Side-chain replacements in a minibinder against a PqqD family protein

The starting design is a 63-residue minibinder that lays two helices, a short strand and a tail against a PqqD family protein from Hyphomicrobiales.

Starting binder: SYEFTPAEQEKIREVLEAALPELKAMAVRAGMSEDEARQFLEGVLARIPELKIIARGRDRKKQ

Target: MSSLEPGTVFALHENTSFQPLGDGEGGVLLDITSGQLFTCNDTTAAFLAAVDGERDFAGILVELEKVFEVEAAVLRDDMAVLADQLASEGLIVRNP

In silico complex, binder last:
């Protein structure tokens, strides 16, 4: 199971490029394998900016709590859903 | 289907163009020749109007 464990480490897939747009405008992702180009919103971009292949989910939440005005349990649930969605698209990997 | 404004498309183009050296290196590492990587990335830039929206985190206020 699941990207919901506090100790799960996330990394971008090796063939995924993430480029933030800045200024609350989210980001752009490219899958080099498929050539698929995606856009994401600012919340997703903030999550991806915290993903480094070493930081676990708990550490990502610590960073995002500094950024967002939201109750910690709500942030955790939001990010868990988001992480599952990103993994299902093959854009991030768990415990690389 | 999703439509971006011309201003949004231009911002995306600028960001991808600034990243082209990195993107080309990734494509070559994935097995493309230099010419194949160039053509591939030109195709990516041409398809900016056809962007797919990925998983959207809930909009939350920032501090």
């Amino acid at each position: 199971m699941s990207s919901l464990e506090p100790g799960t480490v996330f990394a971008l897939h090796e063939n995924t490029s993430f480029q933030p747009l800045g200024d609350g405008e989210g980001g752009v992702l490219l899958d080099i394998t498929s050539g698929q180009l995606f856009t994401c919103n600012d919340t997703t971009a903030a999550f991806l900016a915290a993903v480094d292949g070493e930081r676990d989910f708990a550490g990502i939440l610590v960073e995002l709590e500094k950024v967002f005005e939201v109750e910690a349990a709500v942030l955790r649930d939001d990010m868990a859903v988001l992480a599952d969605q990103l993994a299902s698209e093959g854009l991030i990997v768990r415990n690389p | 289907s999703y439509e971006f404004t011309p201003a949004e498309q231009e911002k995306i183009r600028e960001v991808l163009e600034a990243a082209l050296p990195e993107l080309k290196a990734m494509a070559v590492r994935a097995g493309m020749s230099e010419d194949e990587a160039r053509q591939f990335l030109e195709g990516v830039l041409a398809r900016i109007p056809e962007l797919k929206i990925i998983a959207r985190g809930r909009d939350r206020k920032k501090q």

The helices cover target Leu21, Val28, Leu30 and Leu37, the strand pairs with target Thr39, and the basic tail reaches target Asp42 and Asp78. All structures and outcomes here are computed, not measured. Each variant makes replacements in the working design, the best binder so far, and is compared with it.

Does the p.Lys11Phe/p.Gly57Thr variant weaken or strengthen the modelled association? Binder Lys11 contacts target Leu21 and forms a salt bridge with Glu25; binder Gly57 hydrogen-bonds to target Asn41 and Thr44.

Prediction: Weakens it. Phe11 keeps only the Leu21 packing, and Thr57 loses the Thr44 bond. Either loss of polar contact could be responsible.

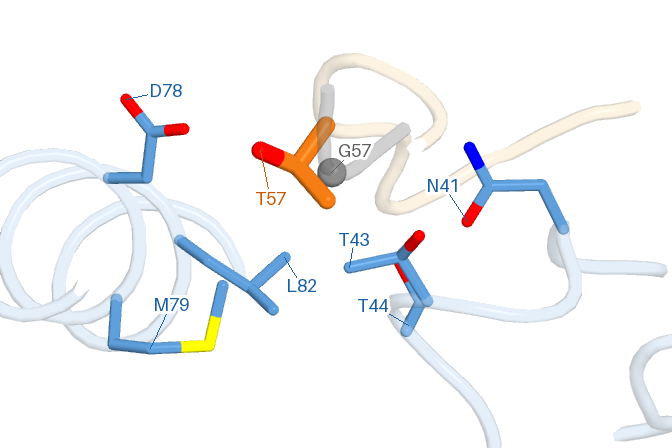
p.Gly57Thr near target Asn41, Thr43 and Thr44, with the old residue gray, the new orange and the target blue. In every panel, a dashed line is a polar contact in that particular model; the text counts only contacts that most of the models share.

Could p.Lys11Asp/p.Met32Ile/p.Lys52Phe/p.Lys61Leu cost the binder some predicted grip? Binder Lys11 pairs with target Glu25, binder Met32 grazes target Ile32, and the other lysines make backbone bonds to target Thr39 and Glu69.

Prediction: Yes, the grip loosens greatly. Leu61 finds hydrophobic partners, but Asp11 faces the like-charged Glu25 and Phe52 loses its strand bond, both plausible costs.

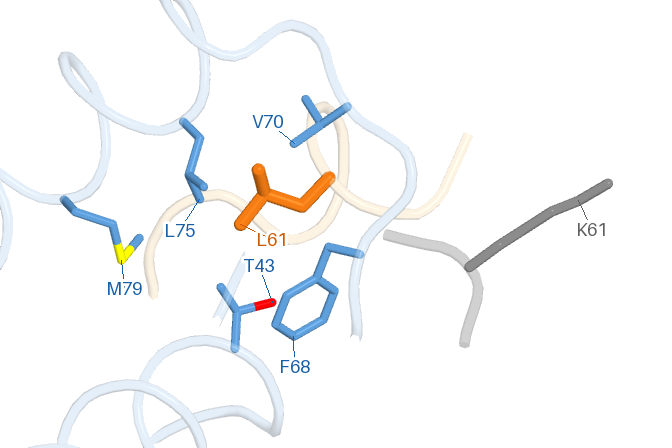
p.Lys61Leu near target Phe68, Val70 and Leu75, with the old binder overlaid on the new pose.

Categorise p.Lys11Trp/p.Ile54Phe by expected effect: affinity-enhancing, affinity-reducing or affinity-neutral. Binder Lys11 bridges to target Glu25, while Ile54, in the binder's strand, rests against target Phe38, Cys40, Glu89 and Leu91.

Prediction: Affinity-reducing. Trp11 lies against Leu21 and Glu25 but cannot form a salt bridge, a likely cost. Phe54 trades Cys40 for target Leu86.

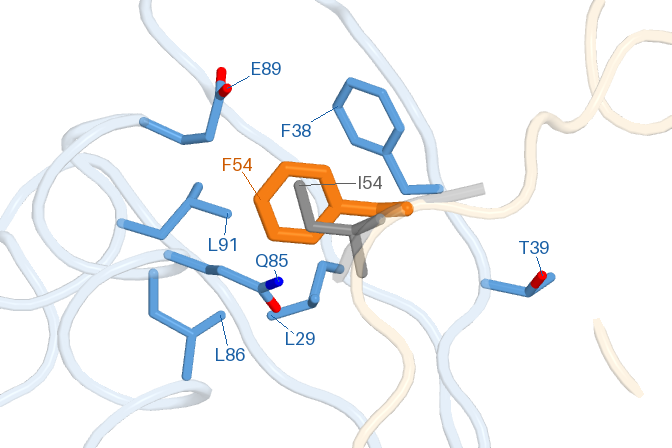
p.Ile54Phe among target Phe38, Leu86, Glu89 and Leu91.

Is predicted binding gained or reduced with p.Ile54Phe alone, at that same patch around target Phe38?

Prediction: Neither; it is about unchanged. Phe54 again reaches target Leu86 and keeps the backbone bond to Thr39. The patch seems to accept a ring, which points to p.Lys11Trp as the previous variant's liability.

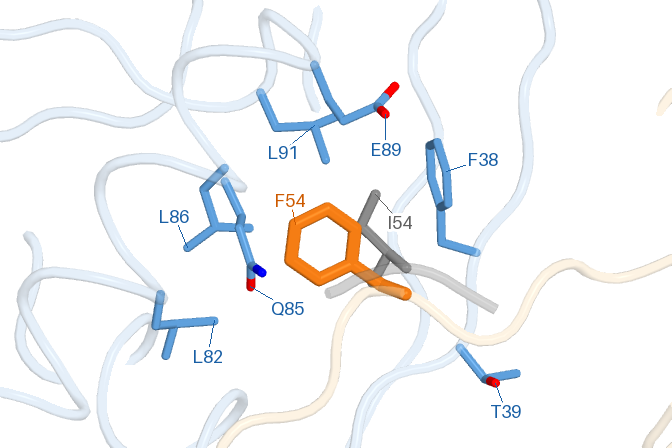
p.Ile54Phe beside target Phe38, Thr39 and Leu86.

What does p.Lys11Leu/p.Ile12Leu do to modelled binding? Both first-helix residues touch target Leu21, with the lysine also reaching Glu25 and the isoleucine Val28.

Prediction: It weakens binding. Leu12 keeps the same partners, but Leu11 gives up the salt bridge, and binder Glu8 now sits near target Glu25. That acid appears to prefer a positive neighbour.

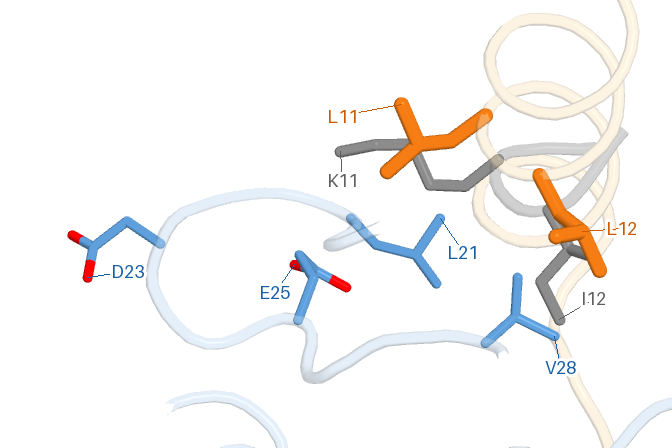
p.Lys11Leu/p.Ile12Leu near target Leu21, Glu25 and Val28.

Does p.Ala55Leu favour or disfavour computed binding? Binder Ala55, just past the strand, touches target Gln85 and bonds through its backbone to Thr44.

Prediction: It favours binding and joins the working design. Leu55 reaches target Phe38, Cys40, Leu86 and Leu91 and adds backbone bonds to Thr39 and Asn41. The larger side chain probably fills this hydrophobic patch better.

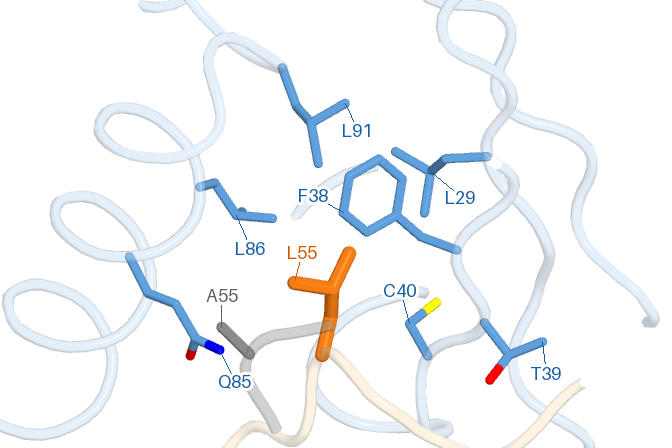
p.Ala55Leu among target Phe38, Cys40, Leu86 and Leu91.

Does p.Phe40Tyr/p.Leu55Pro weaken or strengthen the predicted association? Phe40, in the binder's second helix, lies on target Ile32 and Gly35; binder Leu55 fills the hydrophobic patch.

Prediction: Weakens it. Tyr40 adds hydrogen bonds to its partners' backbones, but Pro55 scarcely meets the target. Proline lacks both leucine's reach and a backbone NH, making it the likelier cause.

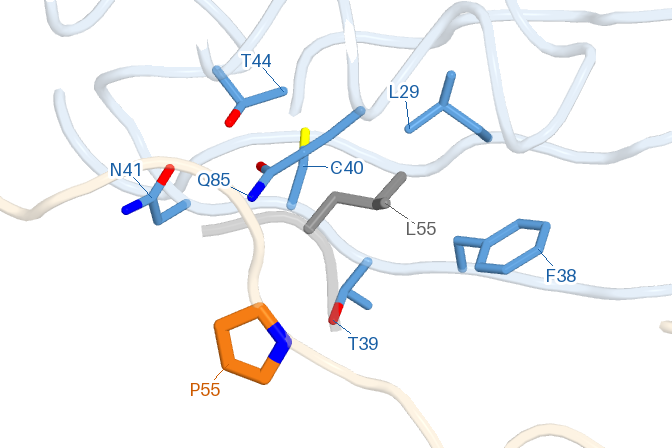
p.Leu55Pro near target Thr39, Cys40 and Asn41.

Could p.Leu51Lys cost the binder some modelled grip? This loop leucine leans on target Leu37 and Thr39.

Prediction: No, the grip stays much as before. Lys51 has no lasting contact, while binder Leu23 and Ala27 gain packing on target Ile32. The leucine may be dispensable, or those gains may compensate.

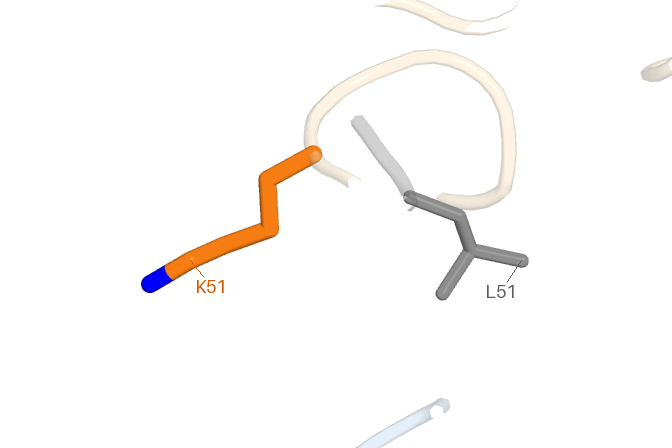
p.Leu51Lys, with the old binder overlaid on the new pose and no target residue near enough to draw.

How is p.Ala19Gly/p.Arg29Leu/p.Arg58Lys/p.Asp59Pro categorised for expected affinity: enhancing, reducing or neutral? Binder Ala19 touches target Gln19, and binder Arg29 has no steady partner. In the tail, Arg58 meets target Thr43 and Asp78, and Asp59 hydrogen-bonds to target Asn41.

Prediction: Affinity-reducing. Lys58 keeps its partners and Leu29 stays free, but Gly19 loses its packing and Pro59 its hydrogen bond. Either loss could matter, and glycine may also loosen the helix.

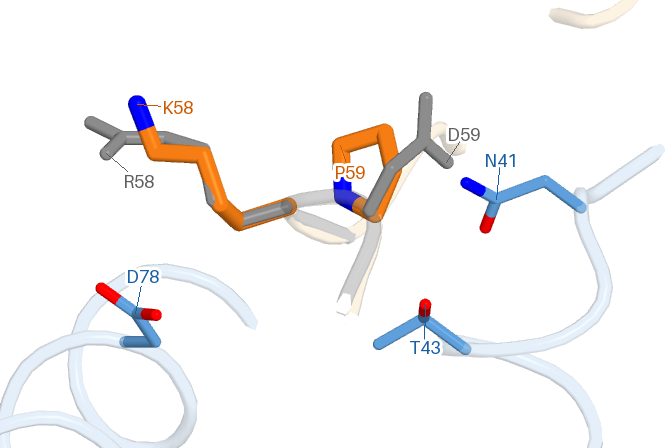
p.Arg58Lys/p.Asp59Pro near target Asn41, Thr43 and Asp78.

Is computed binding gained or reduced with p.Lys11Ile/p.Met32Val/p.Leu55Gln/p.Arg60Trp? On the target, the old residues respectively engage Leu21 and Glu25, brush Ile32, fill the Phe38 patch and form a salt bridge with Asp78.

Prediction: Greatly reduced. Trp60 packs broadly but loses the bridge, Ile11 and Val32 disengage, and polar Gln55 leaves the hydrophobic patch. Losing several anchors probably outweighs the new packing.

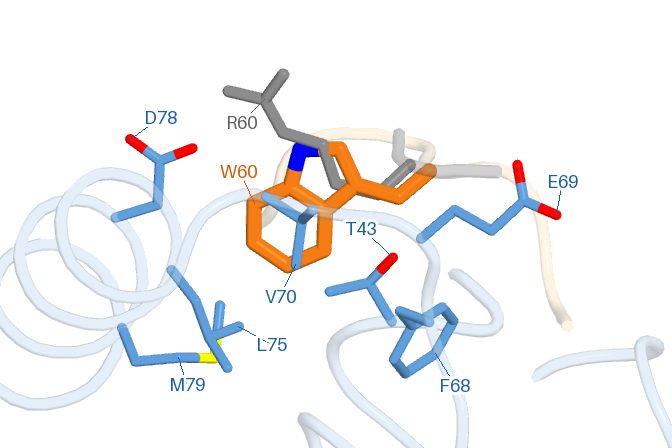
p.Arg60Trp among target Phe68, Val70, Leu75 and Asp78.

What does p.Phe4Leu/p.Asp59Ser do to predicted binding? Phe4, in the binder's opening loop, rests on target Thr39, and binder Asp59 bonds to target Asn41.

Prediction: It strengthens binding, and both replacements are kept. Leu4 only grazes Thr39, whereas Ser59 settles against target Phe68 and Val70 and hydrogen-bonds to Thr43 and Asp78. A small, neutral hydroxyl plausibly suits that acidic neighbour, although its effect is not isolated.

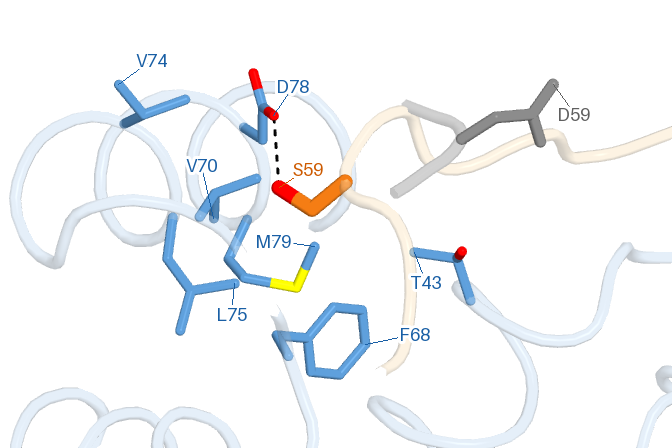
p.Asp59Ser near target Thr43, Phe68 and Asp78, with the old binder overlaid on the new pose.

Does p.Leu55Ala favour or disfavour modelled binding? Binder Leu55 currently contacts target Phe38, Cys40, Gln85 and Leu86.

Prediction: It disfavours binding. Ala55 retains only a backbone bond to target Thr44. Binder Ile54 takes up contact with Phe38, apparently without making up for the missing bulk.

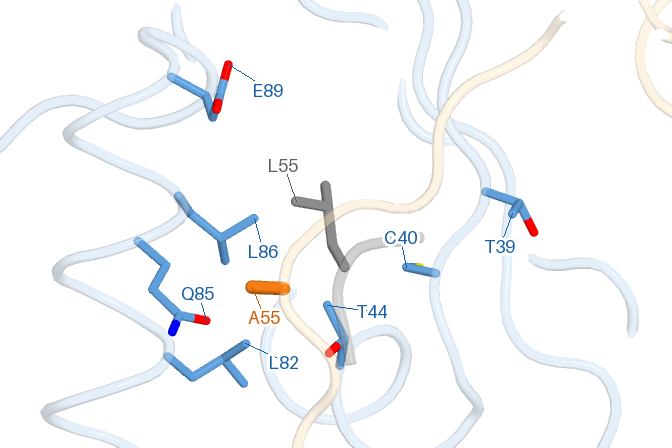
p.Leu55Ala near target Cys40, Thr44 and Leu86.

Does p.Phe40Val/p.Val44Ser/p.Leu51Ile/p.Ser59Asn weaken or strengthen the computed association? Binder Phe40 covers target Ile32 and Gly35, binder Val44 and Leu51 share target Leu37, and binder Ser59 bonds to target Asp78.

Prediction: Does neither. Val40 and Asn59 make only glancing contact, Ile51 packs as leucine does, and Ser44 bonds to the Gly35 backbone. The contacts do not readily explain why the losses cost so little.

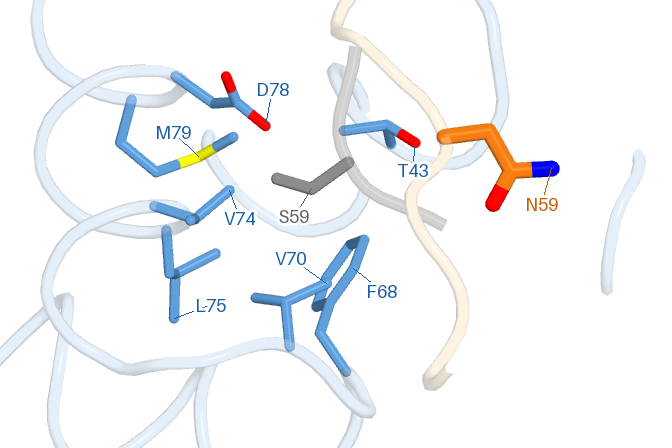
p.Ser59Asn near target Thr43, Phe68 and Asp78.

Could p.Leu16Pro/p.Ala27Leu/p.Ala30Glu/p.Phe40Tyr cost the binder some predicted grip? In its helices, Leu16 lies on target Val28 and Leu37, while Ala27, Phe40 and, faintly, Ala30 meet target Ile32.

Prediction: Yes, the grip loosens greatly. The binder cannot be placed reliably, so its contacts are unknown. Proline may break the first helix, but no single replacement can be blamed.

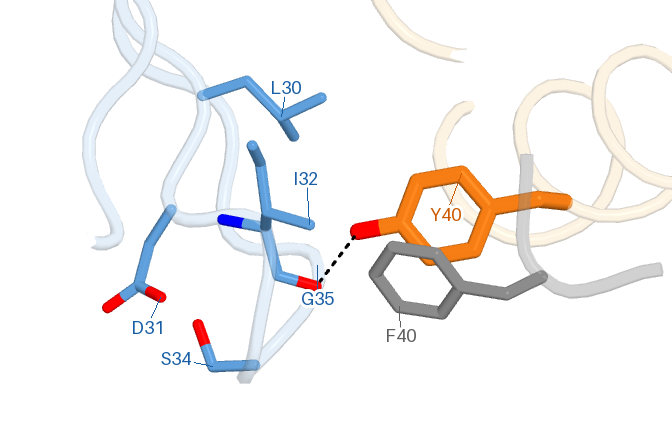
p.Phe40Tyr with target Leu30, Ile32 and Gly35.

Is p.Glu8Arg/p.Leu51Ala/p.Ser59Asp/p.Lys61Arg expected to be affinity-enhancing, affinity-reducing or affinity-neutral? Glu8, in the binder's first helix, has no steady partner. Leu51 covers target Leu37 through Thr39, Ser59 bonds to target Asp78, and Lys61 pairs with target Asp42.

Prediction: Affinity-enhancing, and all four are carried forward. Arg8 forms a salt bridge with target Glu25, and Ala51 keeps only Leu37. Asp59 hydrogen-bonds to target Asn41, Thr43 and the Asp42 backbone despite the like charge, while Arg61 keeps the Asp42 bridge and lies on target Val67 and Phe68. The added polar contacts probably help, though the credit cannot be divided.

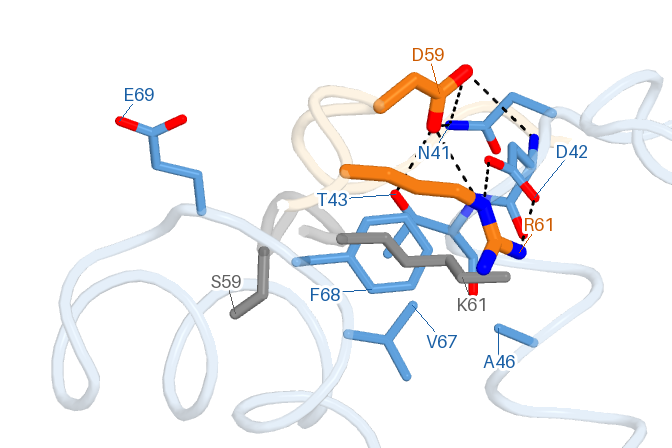
p.Ser59Asp/p.Lys61Arg near target Asn41, Asp42 and Phe68, with the old binder overlaid on the new pose.

Is modelled binding gained or reduced with p.Leu4Phe? Binder Leu4 only skims target Thr39.

Prediction: Neither; it is essentially unchanged, and Leu4 stays. Phe4 restores packing on Thr39, which therefore seems to add little.

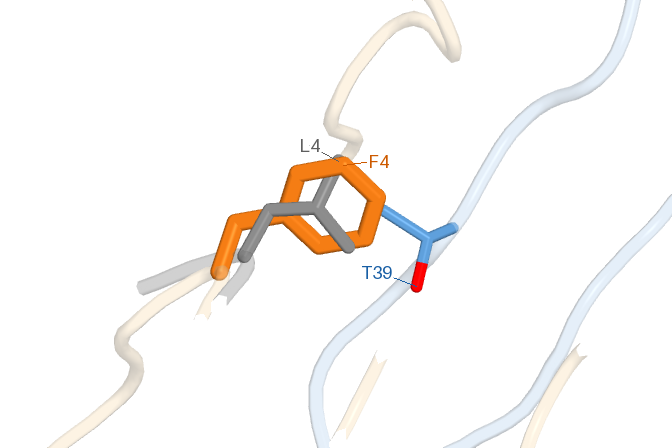
p.Leu4Phe beside target Thr39.

What does p.Leu4Phe/p.Ile12Thr do to computed binding? Binder Leu4 brushes target Thr39, and binder Ile12 sits on target Leu21 and Val28.

Prediction: Nothing notable; binding holds steady. Phe4 meets Thr39 again, and Thr12 keeps only Val28. A new salt bridge from binder Lys52 to target Glu89 may offset the lost packing.

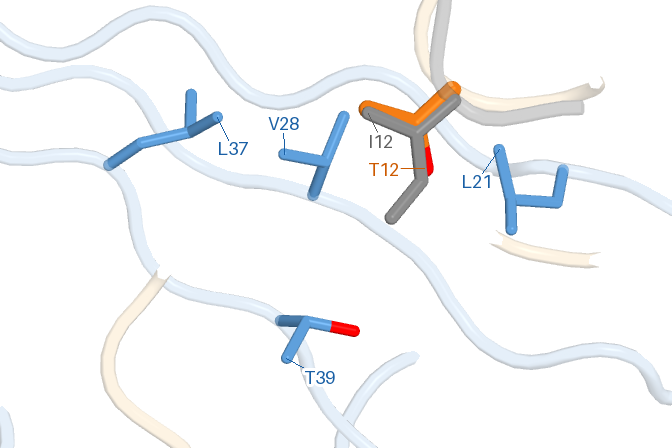
p.Ile12Thr near target Leu21 and Val28.

Does p.Lys52Asn/p.Arg61Val favour or disfavour predicted binding? Binder Lys52 lies along target Gln36 and Phe38; binder Arg61 meets target Asp42, Val67 and Phe68.

Prediction: It disfavours binding. Asn52 keeps the strand's backbone bonds but loses the packing, and Val61 loses the salt bridge. Length or positive charge probably matters at one or both sites.

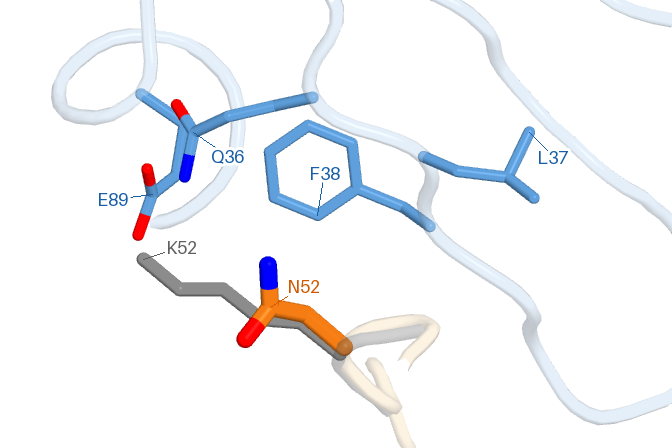
p.Lys52Asn near target Gln36, Leu37 and Phe38.

The best design overall carries p.Phe4Leu/p.Glu8Arg/p.Leu51Ala/p.Ala55Leu/p.Lys61Arg, with position 59 back at aspartate. It is predicted to bind far better than the start, through a confidently modelled interface.

Final binder: SYELTPARQEKIREVLEAALPELKAMAVRAGMSEDEARQFLEGVLARIPEAKIILRGRDRRKQ

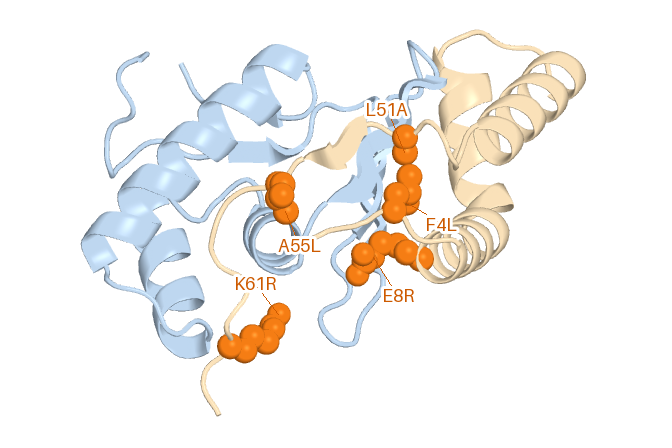
The final complex, with the target pale blue, the binder pale orange and side chains that differ from the start as orange spheres.

The predictions favour positive charge near target Glu25, supplied by binder Arg8 and Lys11; every variant that replaces Lys11 fares worse, though none changes it alone. Hydrophobic helix residues at binder positions 12, 15, 16, 23, 40 and 44 cover the target surface from Leu21 to Leu37, with some tolerance for small polar residues at 12 and 44.

They also favour a strand paired with the target's backbone around Thr39, and bulky hydrophobic residues at binder positions 54 and 55. Leucine outperforms alanine at 55 in both directions, although in the final model Ile54 occupies the Phe38 patch and Leu55 touches only target Asn41. Long, basic side chains suit binder positions 52 and 61, and a small hydrogen-bonding one suits 59, while 4 and 51 are permissive. The variants that fare worse suggest avoiding an acid facing target Glu25, glutamine at binder position 55, and proline at 16, 55 or 59.